The target was small ubiquitin-related modifier (SUMO), from Ecdysozoa.

Target sequence: MGDAAPADGATDYIKLKVVGQDSNEVHFRVKNGTSMAKLKKSYADRTGVNVTSLRFLFDGRRIQDTDTPKSLEMEEDDTIEVYQEQLGGVAH

Starting nanobody, numbered sequentially along the chain: QVQLVETGGGLVQPGGSLRLSCTASGFTFSSSEMNWVRQAPGKGLEWLSSISGGGGSTTYADSVKGRFTISRDNAKNTLYLQMNSLQPDDTAVYFCARGWGDEDLFIEDYWGQGTQVTVSS

All structures and effects described here were predicted rather than measured, and real binding may differ.

## Variant 1: Asp104→Gln and Phe106→Tyr

Computed binding went down with Asp104→Gln and Phe106→Tyr, both in the nanobody's CDR3 loop. Asp104 had formed a salt bridge with target Lys38 and backbone hydrogen bonds with target Lys31 and Thr34. Phe106 had rested against target Tyr13 and Arg29, pairing its backbone with the latter's.

Glutamine removed the charge that suited the lysine, and tyrosine added a hydroxyl to the ring. Either could have mattered, but the variant could not be placed reliably on the target. The starting sequence remained the working design.

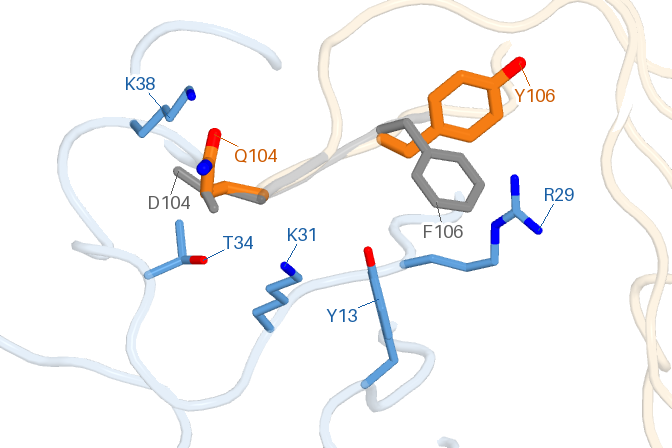
Asp104→Gln and Phe106→Tyr, with old side chains in gray, new ones in orange, and target Tyr13, Arg29, Lys31, Thr34 and Lys38 in blue. The close-ups each come from a single predicted structure, whose polar contacts are dashed; the text follows the consensus of the predictions, so the two can differ.

## Variant 2: Asp109→Tyr

The single CDR3 replacement Asp109→Tyr was predicted to destabilize the complex and was dropped. Aspartate had made a salt bridge with target Arg46, on a helix. No dependable binding arrangement emerged for the tyrosine variant, but a bulky, neutral ring cannot supply that charge pairing, which probably contributed to the loss.

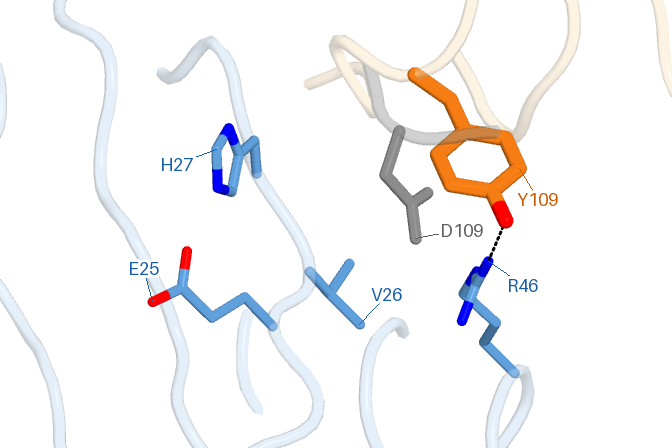
Asp109→Tyr, shown with target Glu25, Val26, His27 and Arg46.

## Variant 3: Arg98→Val and Phe106→Glu

Combining Arg98→Val with Phe106→Glu in CDR3 lowered computed binding. Arg98 had lain close to target Arg46, so valine removed a possible repulsion between positive charges. Glutamate, however, took away the ring that had met target Tyr13 and Arg29. That loss may have outweighed any relief, although the modelled complex was uncertain and the two effects could not be separated. Neither replacement was kept.

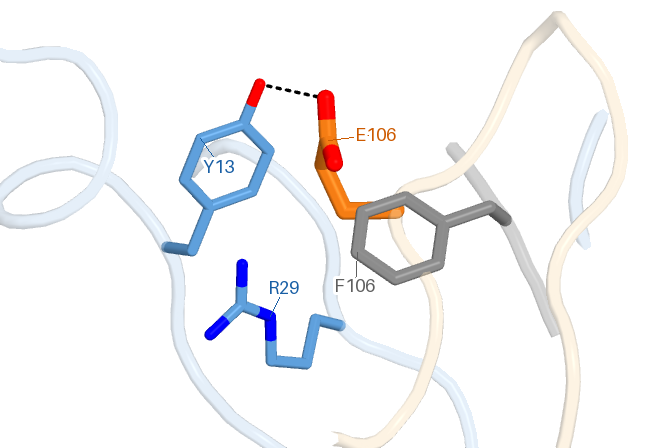
Phe106→Glu beside target Tyr13 and Arg29.

## Variant 4: Phe106→Tyr and Glu108→Arg

Phe106→Tyr together with Glu108→Arg was predicted to destabilize the complex, leaving the working design unchanged. Glu108, in CDR3, had paired its backbone with that of His27 on a target strand and formed a salt bridge with target Arg29. Reversing its charge plausibly turned attraction into repulsion. The new contacts were too uncertain to confirm this, and Tyr106 may have shared the blame.

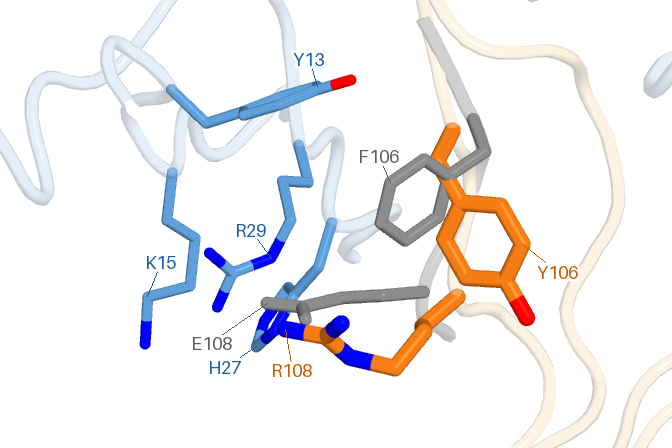
Glu108→Arg and Phe106→Tyr with target Tyr13, Lys15, His27 and Arg29.

## Variant 5: Glu33→Tyr

With Glu33→Tyr in CDR1, computed binding went up sharply. The glutamate had made no consistent contact with the target, and the tyrosine only grazed Asp45 on the target's helix. Elsewhere, nanobody Trp100 gained a backbone hydrogen bond to target Ser42.

So light a touch seemed too little to explain the gain. The replacement may have removed an unfavorable negative charge near target Asp45, while the ring may have helped seat CDR3 against the helix. This variant became the working design.

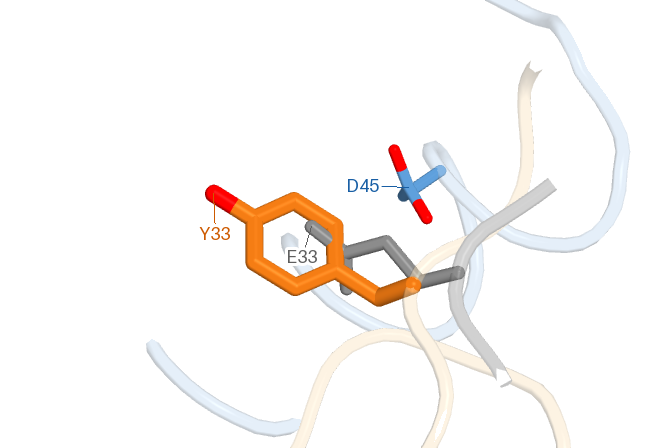
Glu33→Tyr and target Asp45.

## Variant 6: Trp100→Glu and Leu105→Ile

Computed binding fell when Trp100→Glu and Leu105→Ile were made in CDR3, and both were discarded. Trp100 had spread across target Lys38, Lys41, Ser42 and Asp45, whereas glutamate only brushed Ser42, Asp45 and Arg46 on that helix. Isoleucine retained leucine's contacts with target Phe28, Val30, Lys38 and Leu39. The contacts therefore suggested the missing tryptophan ring as the likelier cause, without clearing the isoleucine.

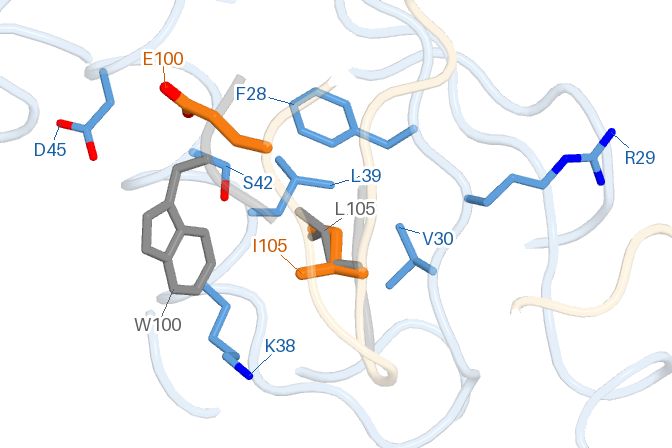
Leu105→Ile and Trp100→Glu among target Phe28, Val30, Lys38, Leu39, Ser42 and Asp45.

## Variant 7: Ser57→Thr and Asp109→Glu

Two conservative replacements, Ser57→Thr in CDR2 and Asp109→Glu in CDR3, were predicted to stabilize the complex. Position 57 had no lasting target contact before or after, and position 109 kept its salt bridge with target Arg46.

The contacts thus offered no clear explanation. Glutamate's extra methylene might have eased the reach to the arginine, or threonine might have acted indirectly through its loop. Both joined Tyr33 in the working design.

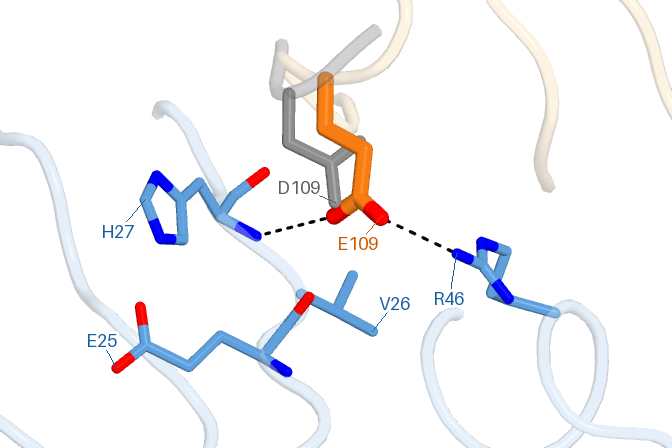
Asp109→Glu with target Glu25, Val26, His27 and Arg46.

## Variant 8: Tyr33→Gly

Tyr33→Gly sent computed binding steeply down. The light contact with target Asp45 disappeared, and nanobody Trp100 lost its packing against target Lys41 and Ser42. Glycine is uncharged too, so the earlier gain was unlikely to have come solely from removing glutamate's charge. The tyrosine appeared to support Trp100, though glycine's flexibility could also have unsettled CDR1. Tyr33 stayed.

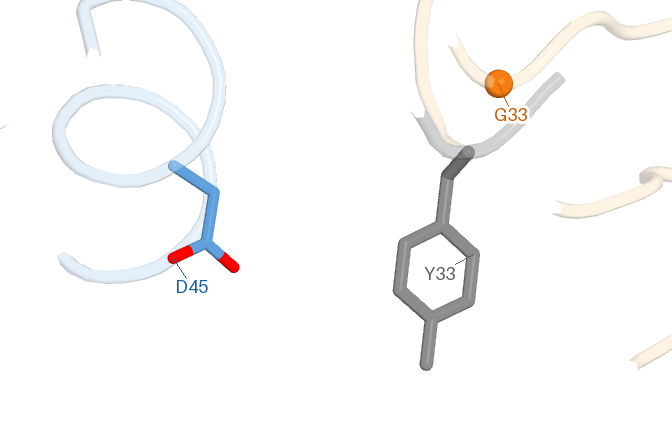
Tyr33→Gly, shown with target Asp45.

## Variant 9: Trp100→Glu and Leu105→Gly

A large destabilization was predicted for Trp100→Glu with Leu105→Gly. Leu105 had sat between the target's strand and helix, touching Phe28, Val30, Thr34, Lys38 and Leu39. Glycine had no side chain to fill that space and only skimmed target Tyr13, Arg29 and Val30. Meanwhile, Glu100 traded the tryptophan's broad packing for a negative charge near target Asp45.

The same glutamate had cost less alongside Ile105, albeit in an earlier working design, suggesting that hydrophobic bulk at 105 mattered. The pair was set aside.

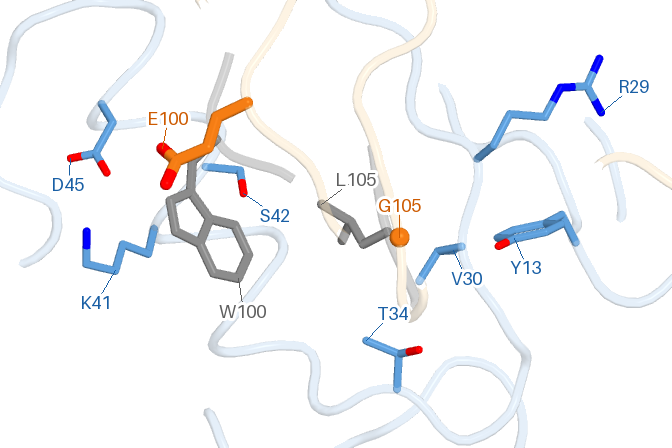
Leu105→Gly and Trp100→Glu with target Tyr13, Arg29, Val30, Thr34, Lys41, Ser42 and Asp45.

## Variant 10: Trp100→Asp and Phe106→His

Computed binding dropped a long way with Trp100→Asp and Phe106→His, and neither was carried forward. A short acid replaced the large ring on the target's helix, and a smaller, more polar ring replaced the phenylalanine beside target Tyr13 and Arg29. Weaker packing at both sites was a reasonable inference, but the prediction gave no trustworthy position for the nanobody.

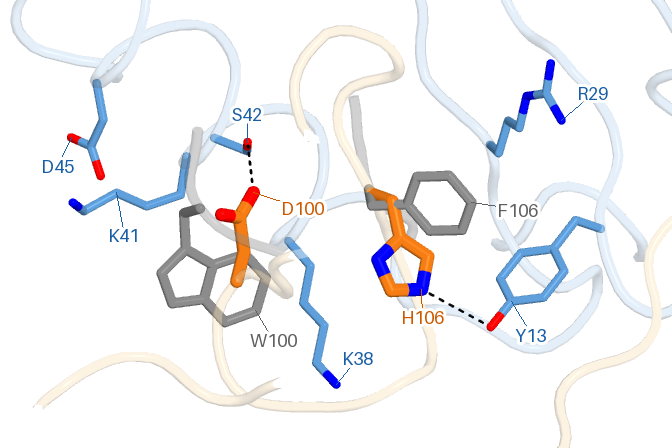
Phe106→His and Trp100→Asp with target Tyr13, Arg29, Lys38, Lys41, Ser42 and Asp45.

## Variant 11: Leu105→Met and Glu108→Asn

Leu105→Met and Glu108→Asn were together predicted to destabilize the complex. Methionine kept leucine's partners except target Thr34. Asparagine preserved the backbone hydrogen bond with target His27 and still lay against target Arg29, but could not form the salt bridge. Nanobody Trp100 also lost contact with target Lys41. The missing charge, the altered packing or both could have been responsible, and the working design stood.

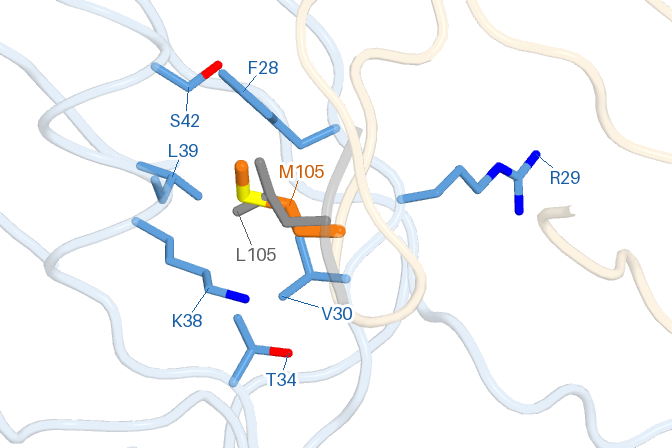
Leu105→Met among target Phe28, Val30, Thr34, Lys38 and Leu39.

## Variant 12: Glu108→Tyr

On its own, Glu108→Tyr brought computed binding down sharply. Tyrosine removed the charge that paired with target Arg29 and put a large ring where the nanobody's backbone met target His27. The resulting geometry was too uncertain to interpret, but the drop exceeded that of the asparagine variant, hinting that the ring's shape added to the cost. Glu108 was retained.

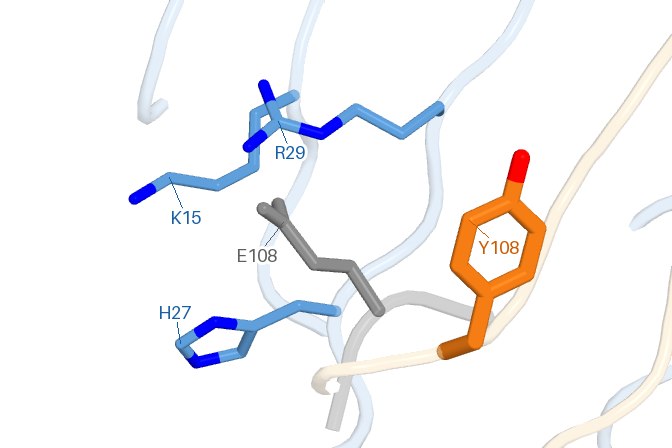
Glu108→Tyr beside target Lys15, His27 and Arg29.

## Variant 13: Glu103→Pro

The CDR3 replacement Glu103→Pro was predicted to destabilize the complex and was not adopted. Its backbone hydrogen bond to target Tyr13 survived, but contacts shifted elsewhere. Nanobody framework residues Leu45 and Trp47 gained contacts with target Thr11 and Tyr13, respectively, and nanobody Asp104 settled against target Lys31.

At the helix, nanobody Arg98 no longer lay near the like charge of target Arg46, but Trp100 came away from target Lys38 and Lys41. Proline restricts the backbone and may have repositioned the loop, at a cost the new contacts did not repay.

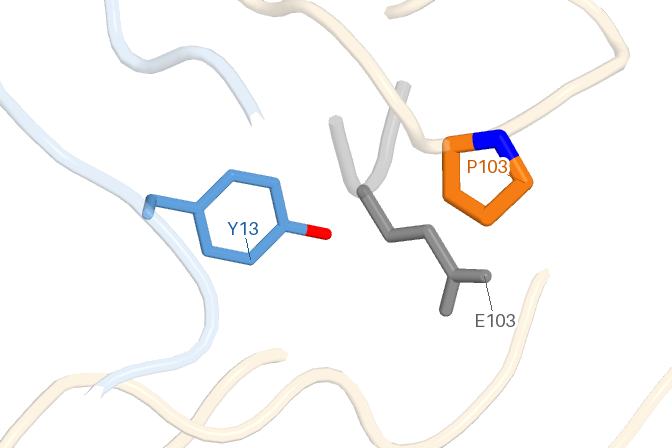
Glu103→Pro and target Tyr13.

## Variant 14: Ile107→Leu and Tyr110→Lys

Computed binding stayed about level after Ile107→Leu and Tyr110→Lys in CDR3. Leucine met target Val26, Phe28 and Arg46 just as isoleucine had, and neither residue at 110 made a persistent target contact. Nanobody Leu105 lost touch with target Thr34. A similarly sized hydrophobic side chain seemed acceptable at 107, but without a gain the working design was left as it was.

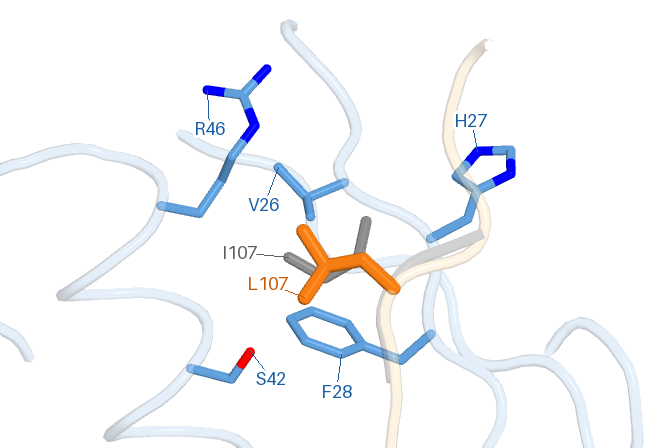
Ile107→Leu with target Val26, His27, Phe28, Ser42 and Arg46.

## Variant 15: Glu109→Asn

Glu109→Asn lowered computed binding. Asparagine gave up the salt bridge with target Arg46, instead hydrogen bonding to the backbone of target Glu25 and His27 and lying against target Val26 and His27. Nanobody Arg98 exchanged its like-charge approach to target Arg46 for a hydrogen bond to that residue's backbone, and nanobody Asp104 gained a salt bridge with target Lys31.

These additions apparently did not compensate. Together with the earlier tyrosine variant at 109, the result suggested a preference for an acid there, and Glu109 was kept.

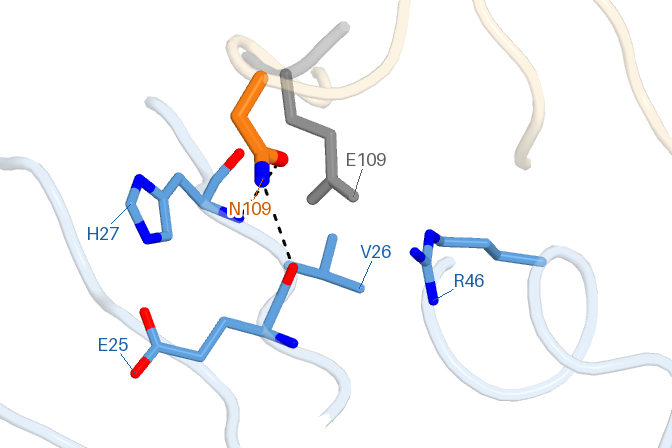
Glu109→Asn alongside target Glu25, Val26, His27 and Arg46.

## Variant 16: Leu105→Tyr and Ile107→Met

Leu105→Tyr with Ile107→Met was predicted to destabilize the complex severely. Tyrosine gained a hydrogen bond to target Ser42 but lost leucine's contacts with target Thr34 and Leu39. Methionine also reached target Ser42 while leaving target Val26. Nanobody Trp100 lost its hydrogen bond to that serine, along with its packing against target Lys38 and Lys41. The longer side chains may have crowded the groove between strand and helix and displaced the tryptophan. Neither was kept.

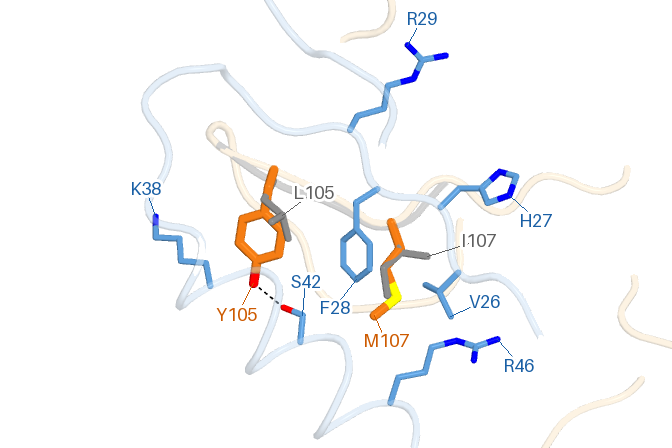
Leu105→Tyr and Ile107→Met among target Val26, Phe28, Lys38, Ser42 and Arg46.

## Variant 17: Trp100→Ile and Leu105→Gly

Computed binding fell steeply with Trp100→Ile and Leu105→Gly, so the working design remained. Of the tryptophan's partners, isoleucine retained only target Asp45, while glycine again made just glancing contact with target Tyr13, Arg29 and Val30. The salt bridge from nanobody Asp104 to target Lys38 also broke. Keeping position 100 hydrophobic was evidently not enough when both the broad ring and the leucine side chain were gone.

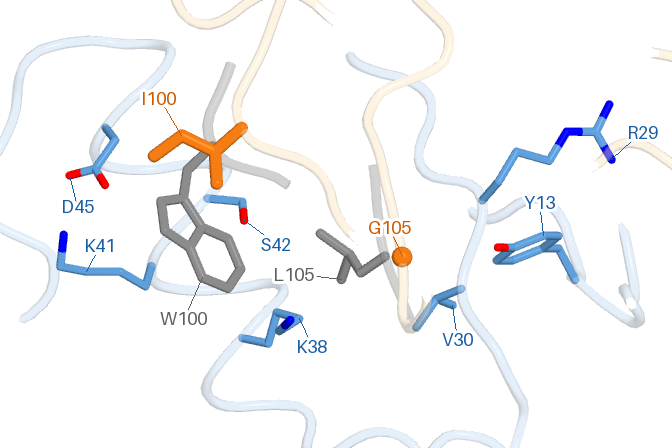
Leu105→Gly and Trp100→Ile with target Tyr13, Arg29, Val30, Lys38, Lys41, Ser42 and Asp45.

## Variant 18: Trp100→Pro

Trp100→Pro alone was predicted to destabilize the complex greatly and was rejected. Extensive contact along the target's helix shrank to a faint touch on Ser42, and the backbone hydrogen bond to that serine vanished. This isolated the importance of position 100, although proline's backbone constraints may have added to the cost of losing the ring.

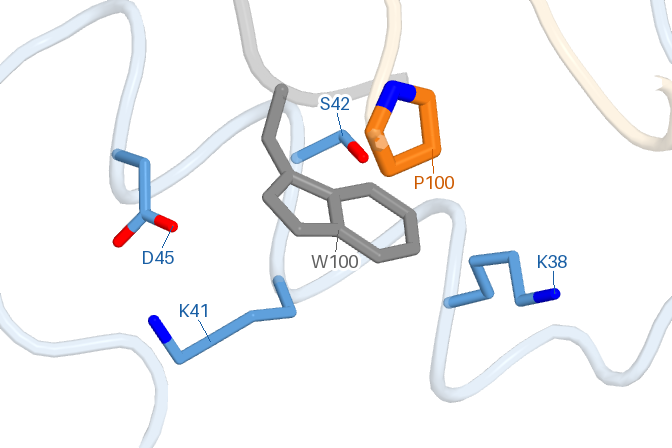
Trp100→Pro with target Lys38, Lys41, Ser42 and Asp45.

## The final design and what the predictions favored

The best design was variant 7, carrying Glu33→Tyr, Ser57→Thr and Asp109→Glu. Its computed binding was far above that of the starting nanobody, and its interface was predicted with moderate confidence.

Final sequence: QVQLVETGGGLVQPGGSLRLSCTASGFTFSSSYMNWVRQAPGKGLEWLSSISGGGGTTTYADSVKGRFTISRDNAKNTLYLQMNSLQPDDTAVYFCARGWGDEDLFIEEYWGQGTQVTVSS

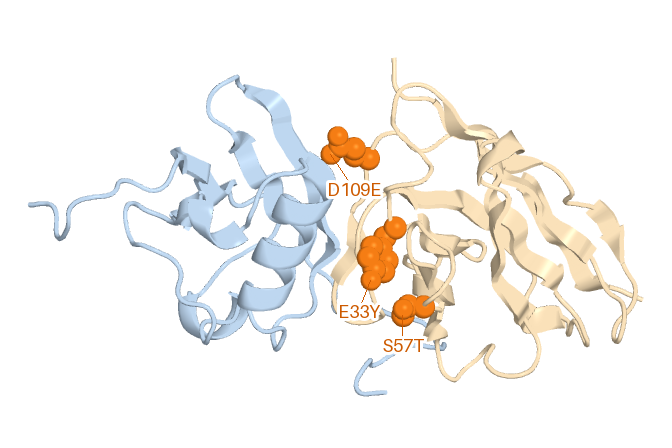
The whole final complex, with the target in pale blue, the nanobody in pale orange and the side chains that differ from the start as orange spheres.

The predictions favored a CDR3 that paired its backbone with the target's strand while filling the groove between strand and helix. They favored tryptophan's broad ring at 100 against the helix, leucine at 105 near target Phe28, Val30 and Leu39, and isoleucine or leucine at 107. Phenylalanine appeared to suit 106, though it was never replaced alone. Outside CDR3, tyrosine was strongly favored at 33, probably in part as a support for Trp100.

Around this core, the predictions favored acids facing the target's basic residues: aspartate at 104 for Lys38 (joined by the untested Asp102), glutamate at 108 for Arg29, and an acid at 109 for Arg46. They argued against neutralizing or reversing the tested charges, shrinking positions 100 or 105, crowding the groove, or placing proline at 100 or 103, even when a replacement brought new contacts elsewhere.